The target is a bacterial thioredoxin-dependent peroxiredoxin.

Target sequence: MRAETGKQAPDFTLQNQDGKQVSLSDYKGQNVVLYFYPKDMTPGCTNEACDFRDNKEKFSDLDAVIIGISPDPVESHQKFIDKHELPFMLLADENHKIAEDYGVWNDGIERSTFIIDKEGNLQKEFRKVKVEGHVEEALEYLRKAS

Starting antibody Fv, with VH and VL each numbered sequentially: VH: QVQLQESGPGLVKPSETLSLTCTVSGFSVSIDYDHWVRQAPGKGLEWLGVIDFEGFTEYNTPFTSRLTISVDTSKNQFSLKLSSVTAADTAVYYCARQDHTDEIHWGQGTLVTVSS VL: EIVLTQSPDFQSVTPKEKVTITCRASQSVSYRLHWYQQKPDQSPKLLIKHATELLSGIPSRFSGSGSGTDFTLTINSLEAEDAATYYCQQSFYRPWTFGQGTKLEIK

Backbone model:
Amino acid sequence: MRAETGKQAPDFTLQNQDGKQVSLSDYKGQNVVLYFYPKDMTPGCTNEACDFRDNKEKFSDLDAVIIGISPDPVESHQKFIDKHELPFMLLADENHKIAEDYGVWNDGIERSTFIIDKEGNLQKEFRKVKVEGHVEEALEYLRKAS
Amino acid sequence: QVQLQESGPGLVKPSETLSLTCTVSGFSVSIDYDHWVRQAPGKGLEWLGVIDFEGFTEYNTPFTSRLTISVDTSKNQFSLKLSSVTAADTAVYYCARQDHTDEIHWGQGTLVTVSS
Amino acid sequence: EIVLTQSPDFQSVTPKEKVTITCRASQSVSYRLHWYQQKPDQSPKLLIKHATELLSGIPSRFSGSGSGTDFTLTINSLEAEDAATYYCQQSFYRPWTFGQGTKLEIK
Repeated sequence: MRAETGKQAPDFTLQNQDGKQVSLSDYKGQNVVLYFYPKDMTPGCTNEACDFRDNKEKFSDLDAVIIGISPDPVESHQKFIDKHELPFMLLADENHKIAEDYGVWNDGIERSTFIIDKEGNLQKEFRKVKVEGHVEEALEYLRKAS
Repeated sequence: QVQLQESGPGLVKPSETLSLTCTVSGFSVSIDYDHWVRQAPGKGLEWLGVIDFEGFTEYNTPFTSRLTISVDTSKNQFSLKLSSVTAADTAVYYCARQDHTDEIHWGQGTLVTVSS
Repeated sequence: EIVLTQSPDFQSVTPKEKVTITCRASQSVSYRLHWYQQKPDQSPKLLIKHATELLSGIPSRFSGSGSGTDFTLTINSLEAEDAATYYCQQSFYRPWTFGQGTKLEIK
């Protein structure tokens, strides 16, 4: 079932960079900024992750956690986090099934960000995202929604 | 099938700018990464840099002050400019396109000689 | 940057024999290690991606194994057309790095 604004966001259980299972439903009670990106250690994906990193405190001020998802395996996420000191988790969707559930798989990941509220409802879909200015775009949405 | 073809001058004078274009034809996926690699005569392969489908670049450290990679998506082309060349920049220059599955397609290469 | 060290640098091989080329990475590159064949005056030709995945159109006598830091390219029953220089390459970290190459000649 595809993600649709106004409905519960599709739940999932995926491994994070430490190999530990994480479910979206574990984050009820917080806003979730769930972003999908194509591939660890590539120029655009690095810039996006670093932009989220550099604005982490602003997201925390809005009671929001940042979660990244890509088809890369756990070991890749661990190295990407270590190299760029990313202060949020990255989830391994190796079979791209969660990307399909969110409608962001099209022979690779279409860069997208989803804002999920404290009840687990999908509030905003940003699809086919351009990296430049996107993190501020997400912050602006959260500010208005609060 | 994806095909890549390098074009540009085969001879460049010392201190000038080496300029090459890679033209891509055939099937093209929406997410790809375009690379330049060179090979000095009798030597191994040296990665120069990458430009992604969104226009972000990264250059190998020795080249950061001299190298510019750009893309023209309307022509399905990407380009290399290497300034202030010396004889050490004499090499066969390859363009390569990496898709999201890490399949990599190479151009045929073009020899660039840096000589007076 | 990641250093890839191939072994051997050079090998002269009798036709029909098995050839093994190794590639050792200075730190883990996970599964993102690739093998290329390069003949004189030609561009590198991708044989195997992701350590073990044989590309379409590449003869089944080629195979790859390994992960992390230790990788092997195997050519079973070498043929005359296999005389070339072979490179490993990692795409896990930027910059991409290549092994120094292994030149195979036919006896």

All structures and outcomes below are computed predictions, and none has been checked by measurement.

The first variant is VL F92H, in CDR-L3, where the phenylalanine rests against target S76 and K79. With this mutation, the complex is predicted to form far less readily. The model finds no reliable placement for the variant, so there are no new contacts to interpret. Histidine is smaller and more polar, and it may cover this helical patch poorly. The starting design remains the parent.

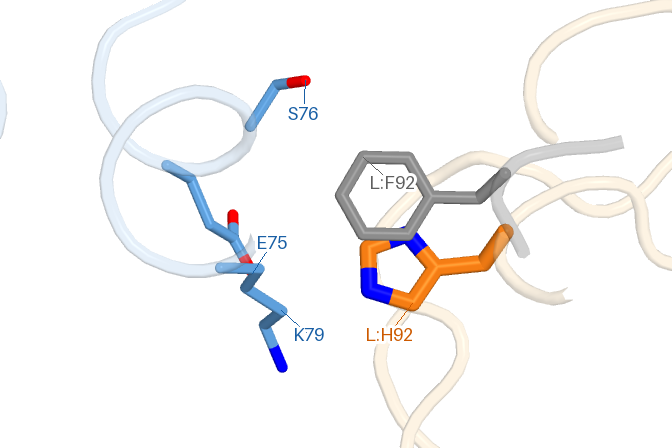
VL F92H beside target E75, S76 and K79, with the old side chain in gray, the new one in orange and target residues in blue. Each close-up shows one of several predicted models, with close polar atoms joined by dashes; the text follows the consensus of the predictions, so the two can differ.

VL R32L replaces a CDR-L1 arginine that forms a salt bridge with target D72 but also lies near the positive charge of target K39. If this mutation were made, binding would probably be about the same. The leucine has no lasting contact with the target, while VL F92 gains packing against target E75. Losing an attraction and a repulsion together plausibly leaves little net change. The parent is kept.

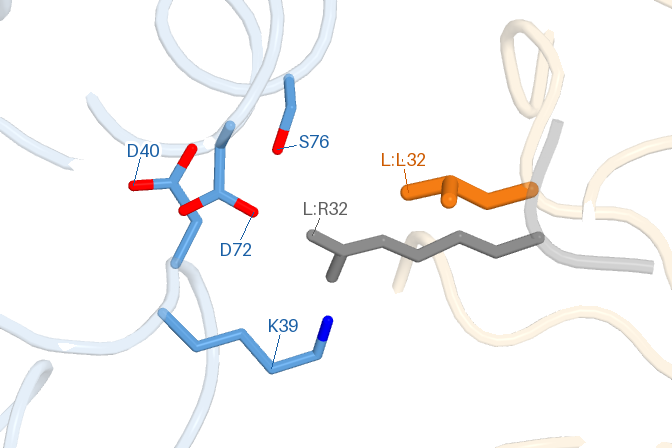
VL R32L with target K39, D40, D72 and S76.

VL F92Y adds a hydroxyl to the ring that lies on target S76 and K79. The predicted effect on binding is strongly detrimental. The variant has no trustworthy bound arrangement, which leaves the cause uncertain. The site may lack room or a hydrogen-bond partner for the hydroxyl, and an aromatic ring alone is apparently not enough. The mutation is dropped.

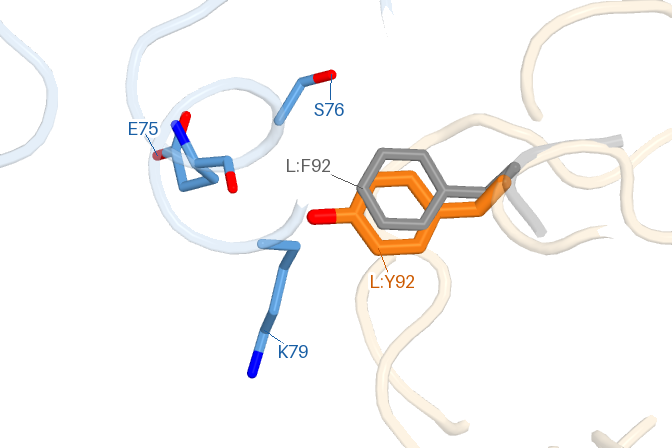
VL F92Y laid onto the parent's pose, with target E75, S76 and K79.

VL R94T changes a CDR-L3 arginine that hydrogen-bonds to the backbone of target M41 and lies against target T42 and P43. In the predictions, this variant outperforms the parent by a wide margin. The threonine only grazes target M41 and K83, but contacts appear elsewhere: VL S28 hydrogen-bonds to target E75, VL F92 packs against that same glutamate, and VL Y93 meets target K79. Removing the long arginine probably lets the VL loops settle onto the target helix, which suggests that a residue with good contacts of its own can still hinder its neighbours. This variant becomes the parent.

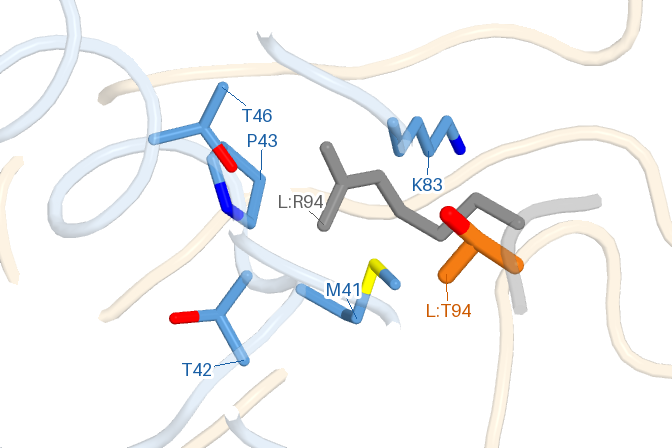
VL R94T with target M41, T42, P43, T46 and K83.

VH D102S, in CDR-H3, replaces the aspartate that forms a salt bridge with target K39. Predicted affinity falls relative to the parent. Serine still reaches the lysine through a hydrogen bond, but a neutral hydroxyl seems a weaker partner for it than a carboxylate. The aspartate stays.

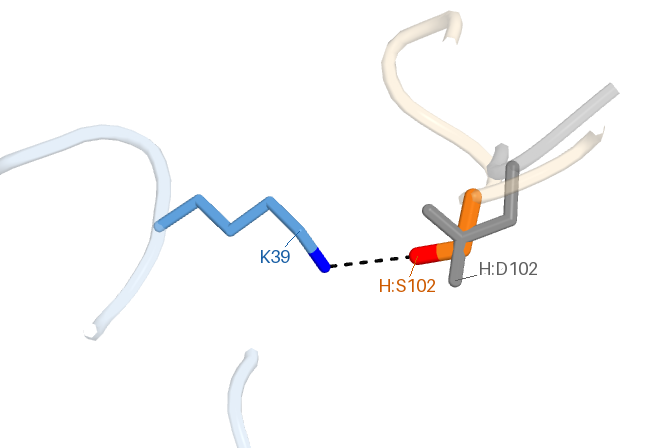
VH D102S with target K39.

VH E54S alters the CDR-H2 glutamate that pairs with target R111 in a salt bridge. Following this mutation, the modelled complex is much less stable. No dependable binding geometry emerges. Serine has neither the charge nor the reach of glutamate, so the loss of the ion pair is a likely cause. The parent is unchanged.

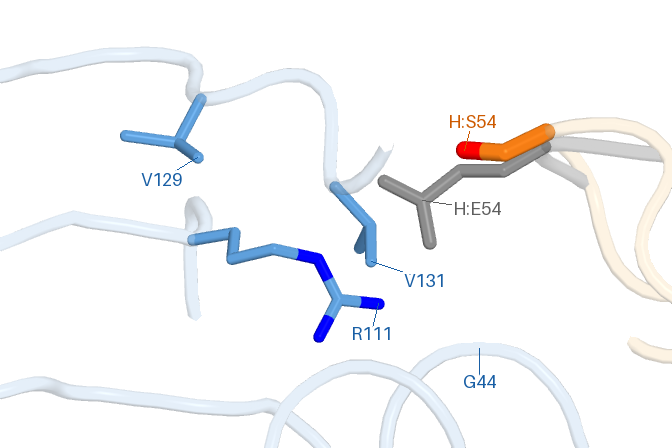
VH E54S with target G44, R111, V129 and V131.

VH E54L puts a hydrophobic side chain in place of the same partner of target R111. If the binder takes this mutation, the complex is expected to form far less readily. Again the model cannot place the binder with any certainty. Since a small polar residue and a larger nonpolar one both fare badly, the negative charge is probably what matters here. The glutamate is retained.

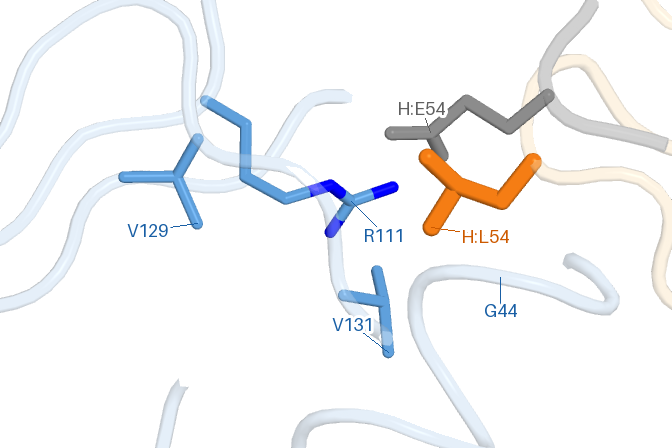
VH E54L laid onto the parent's pose, with target G44, R111, V129 and V131.

VH V29Y enlarges a CDR-H1 valine that only brushes target D107. Were this mutation made, binding would probably be little changed. The tyrosine packs against target D107, but VH H100 loses its hydrogen bond to that residue, and the gain and loss may cancel. The mutation is not carried forward.

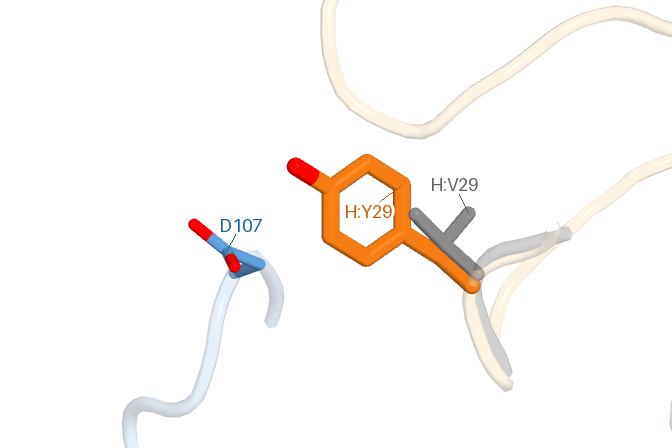
VH V29Y with target D107.

VL Y31V removes a CDR-L1 ring that lies against target P73. The computed effect on binding is roughly neutral. Valine makes no persistent contact with the target. Aromatic rings often pack well on proline, but this particular contact appears to contribute little. The parent keeps its tyrosine.

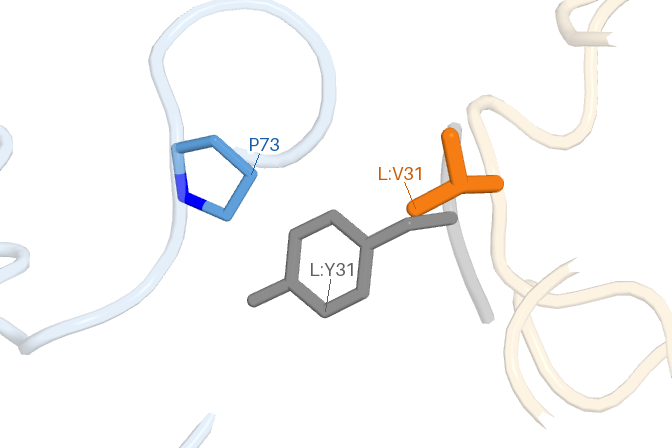
VL Y31V with target P73.

VH F56Y modifies a CDR-H2 phenylalanine that sits against target P43, G44, N47 and V131. By prediction, the variant underperforms the parent. The tyrosine keeps target P43, G44 and V131 and touches E132, but loses N47. The hydroxyl may shift the ring within a largely nonpolar site, or be costly to remove from water. Phenylalanine stays.

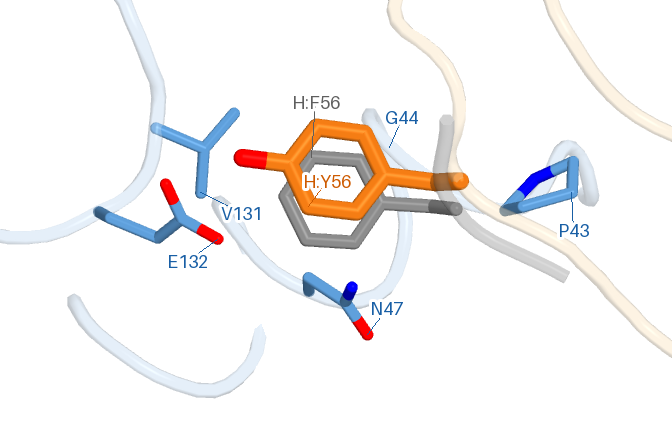
VH F56Y with target P43, G44, N47, V131 and E132.

VL F92N swaps in a small amide for the ring that, in the current parent, covers target E75, S76 and K79. Predicted affinity drops steeply. The model gives no credible docked structure. Asparagine presumably cannot supply the broad nonpolar face that phenylalanine lays on the carbon portions of these side chains. The variant is set aside.

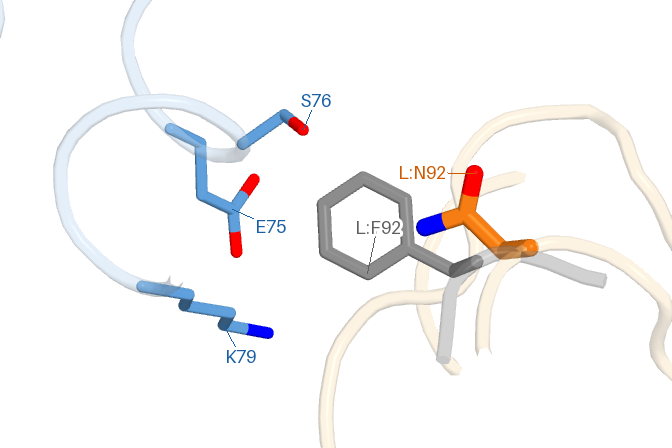
VL F92N with target E75, S76 and K79.

VH D32Y changes a CDR-H1 aspartate that has no consistent contact with the target. After this mutation, the complex is predicted to be more stable. The tyrosine makes no consistent contact either, and VH H100 loses its hydrogen bond to target D107, so the contacts do not explain the gain. An indirect effect on loop shape or local charge is possible. The variant becomes the parent, now carrying VL R94T and VH D32Y.

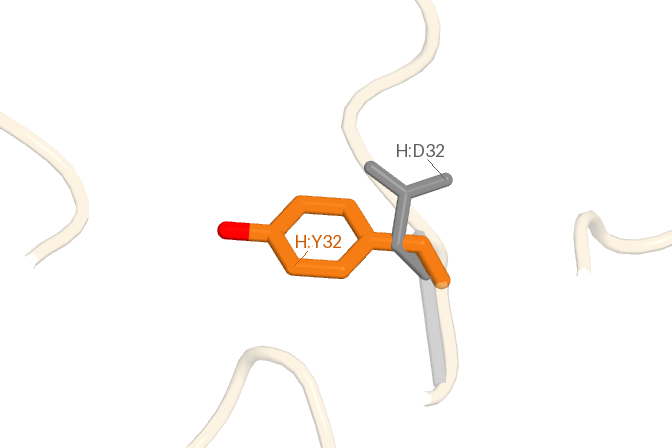
VH D32Y, with no target residue close enough to be drawn.

VL R32F replaces the arginine that bridges to target D72 and sits close to target K39. With this mutation, the complex is expected to form more readily. The phenylalanine packs against target P73, and both the salt bridge and the like-charge pairing are gone. Leucine also removes the charge, on an earlier parent, yet makes no lasting contact and brings no gain. The benefit therefore probably comes from the ring reaching the proline. VL R32F joins the parent.

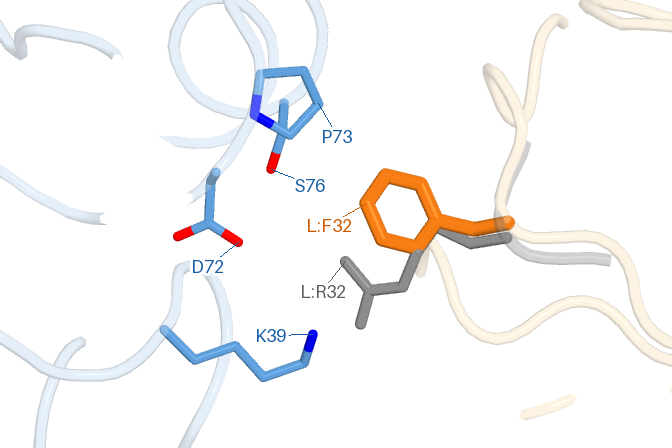
VL R32F with target K39, D72, P73 and S76.

VL F92K places a flexible, positively charged side chain where the ring meets target E75, S76 and K79. If this mutation were made, binding would probably be severely compromised. The lysine only skims those residues and target M41, and forms no salt bridge with E75. VL S28 also loses its hydrogen bond to target E75, and VH H100 its packing against target W105. Taken with the histidine, tyrosine and asparagine variants, this points to a need for a fully nonpolar ring. The parent stands.

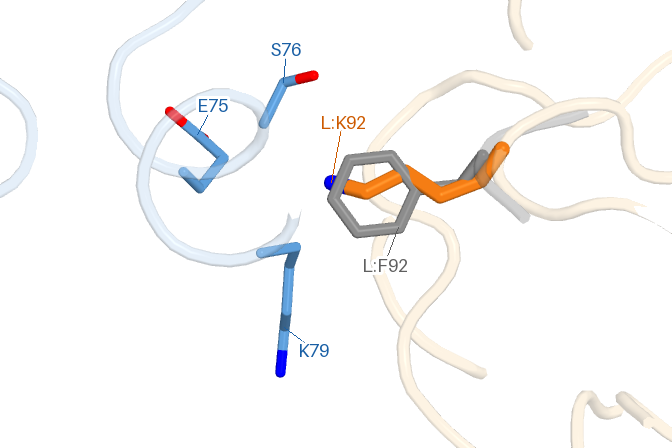
VL F92K with target E75, S76 and K79.

VL Y93D changes a CDR-L3 tyrosine that leans on target K79. The predicted effect on binding is favorable. The aspartate packs against target K79 and K83 and forms salt bridges with them, while VL Q27 gains a hydrogen bond to target K79. These lysines lie about one helical turn apart, so a carboxylate between them likely suits the surface better than a neutral ring. The mutation is kept.

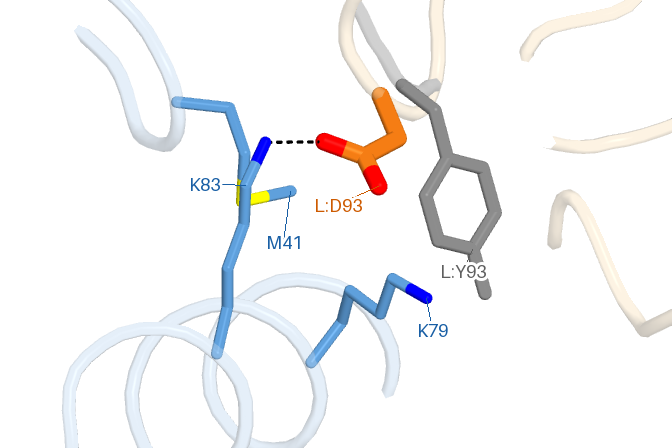
VL Y93D with target M41, K79 and K83.

The best design overall combines VH D32Y with VL R32F/Y93D/R94T. It is predicted to bind far better than the starting design, and its interface is modelled with confidence.

Final sequence: VH: QVQLQESGPGLVKPSETLSLTCTVSGFSVSIYYDHWVRQAPGKGLEWLGVIDFEGFTEYNTPFTSRLTISVDTSKNQFSLKLSSVTAADTAVYYCARQDHTDEIHWGQGTLVTVSS VL: EIVLTQSPDFQSVTPKEKVTITCRASQSVSYFLHWYQQKPDQSPKLLIKHATELLSGIPSRFSGSGSGTDFTLTINSLEAEDAATYYCQQSFDTPWTFGQGTKLEIK

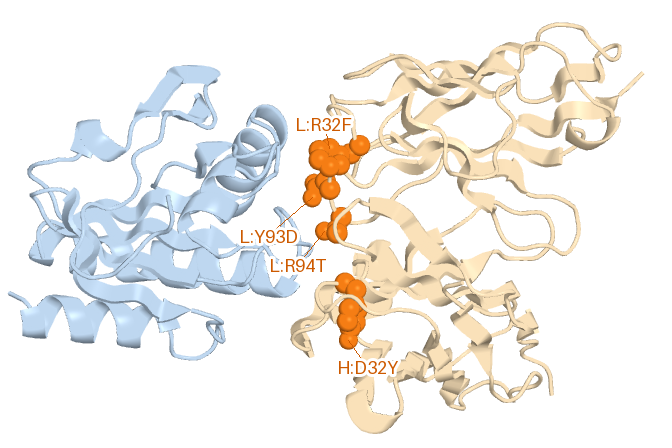
The whole final complex, with the target in pale blue, the binder in pale orange and the side chains that differ from the start as orange spheres.

Against this target, the predictions favor acidic side chains facing the basic ones: VH E54 opposite target R111, VH D102 opposite target K39, and VL D93 between target K79 and K83. They also favor plain phenylalanine rings, with VL F92 on target E75, S76 and K79, VH F56 on target P43, G44, N47 and V131, and VL F32 on target P73. Among the positions varied, VL F92 and VH E54 are the least tolerant of change. A short side chain such as threonine is preferred at VL 94, and tyrosine over aspartate at VH 32, the latter for unclear reasons. VH 29 and VL 31 each tolerate the one substitution tried.

Other modelled contacts are untested by mutation. These include VH I31 on target G108 and I109, VH Y33 on target K39 and T42, VH V50 and D52 around target P43, and VH H100 on target W105, D107 and G108.

The predictions argue against neutralizing VH E54 or VH D102, adding polarity to VL F92 or VH F56, even a hydroxyl, and keeping arginine at VL 32 or VL 94, despite the polar contacts it makes there.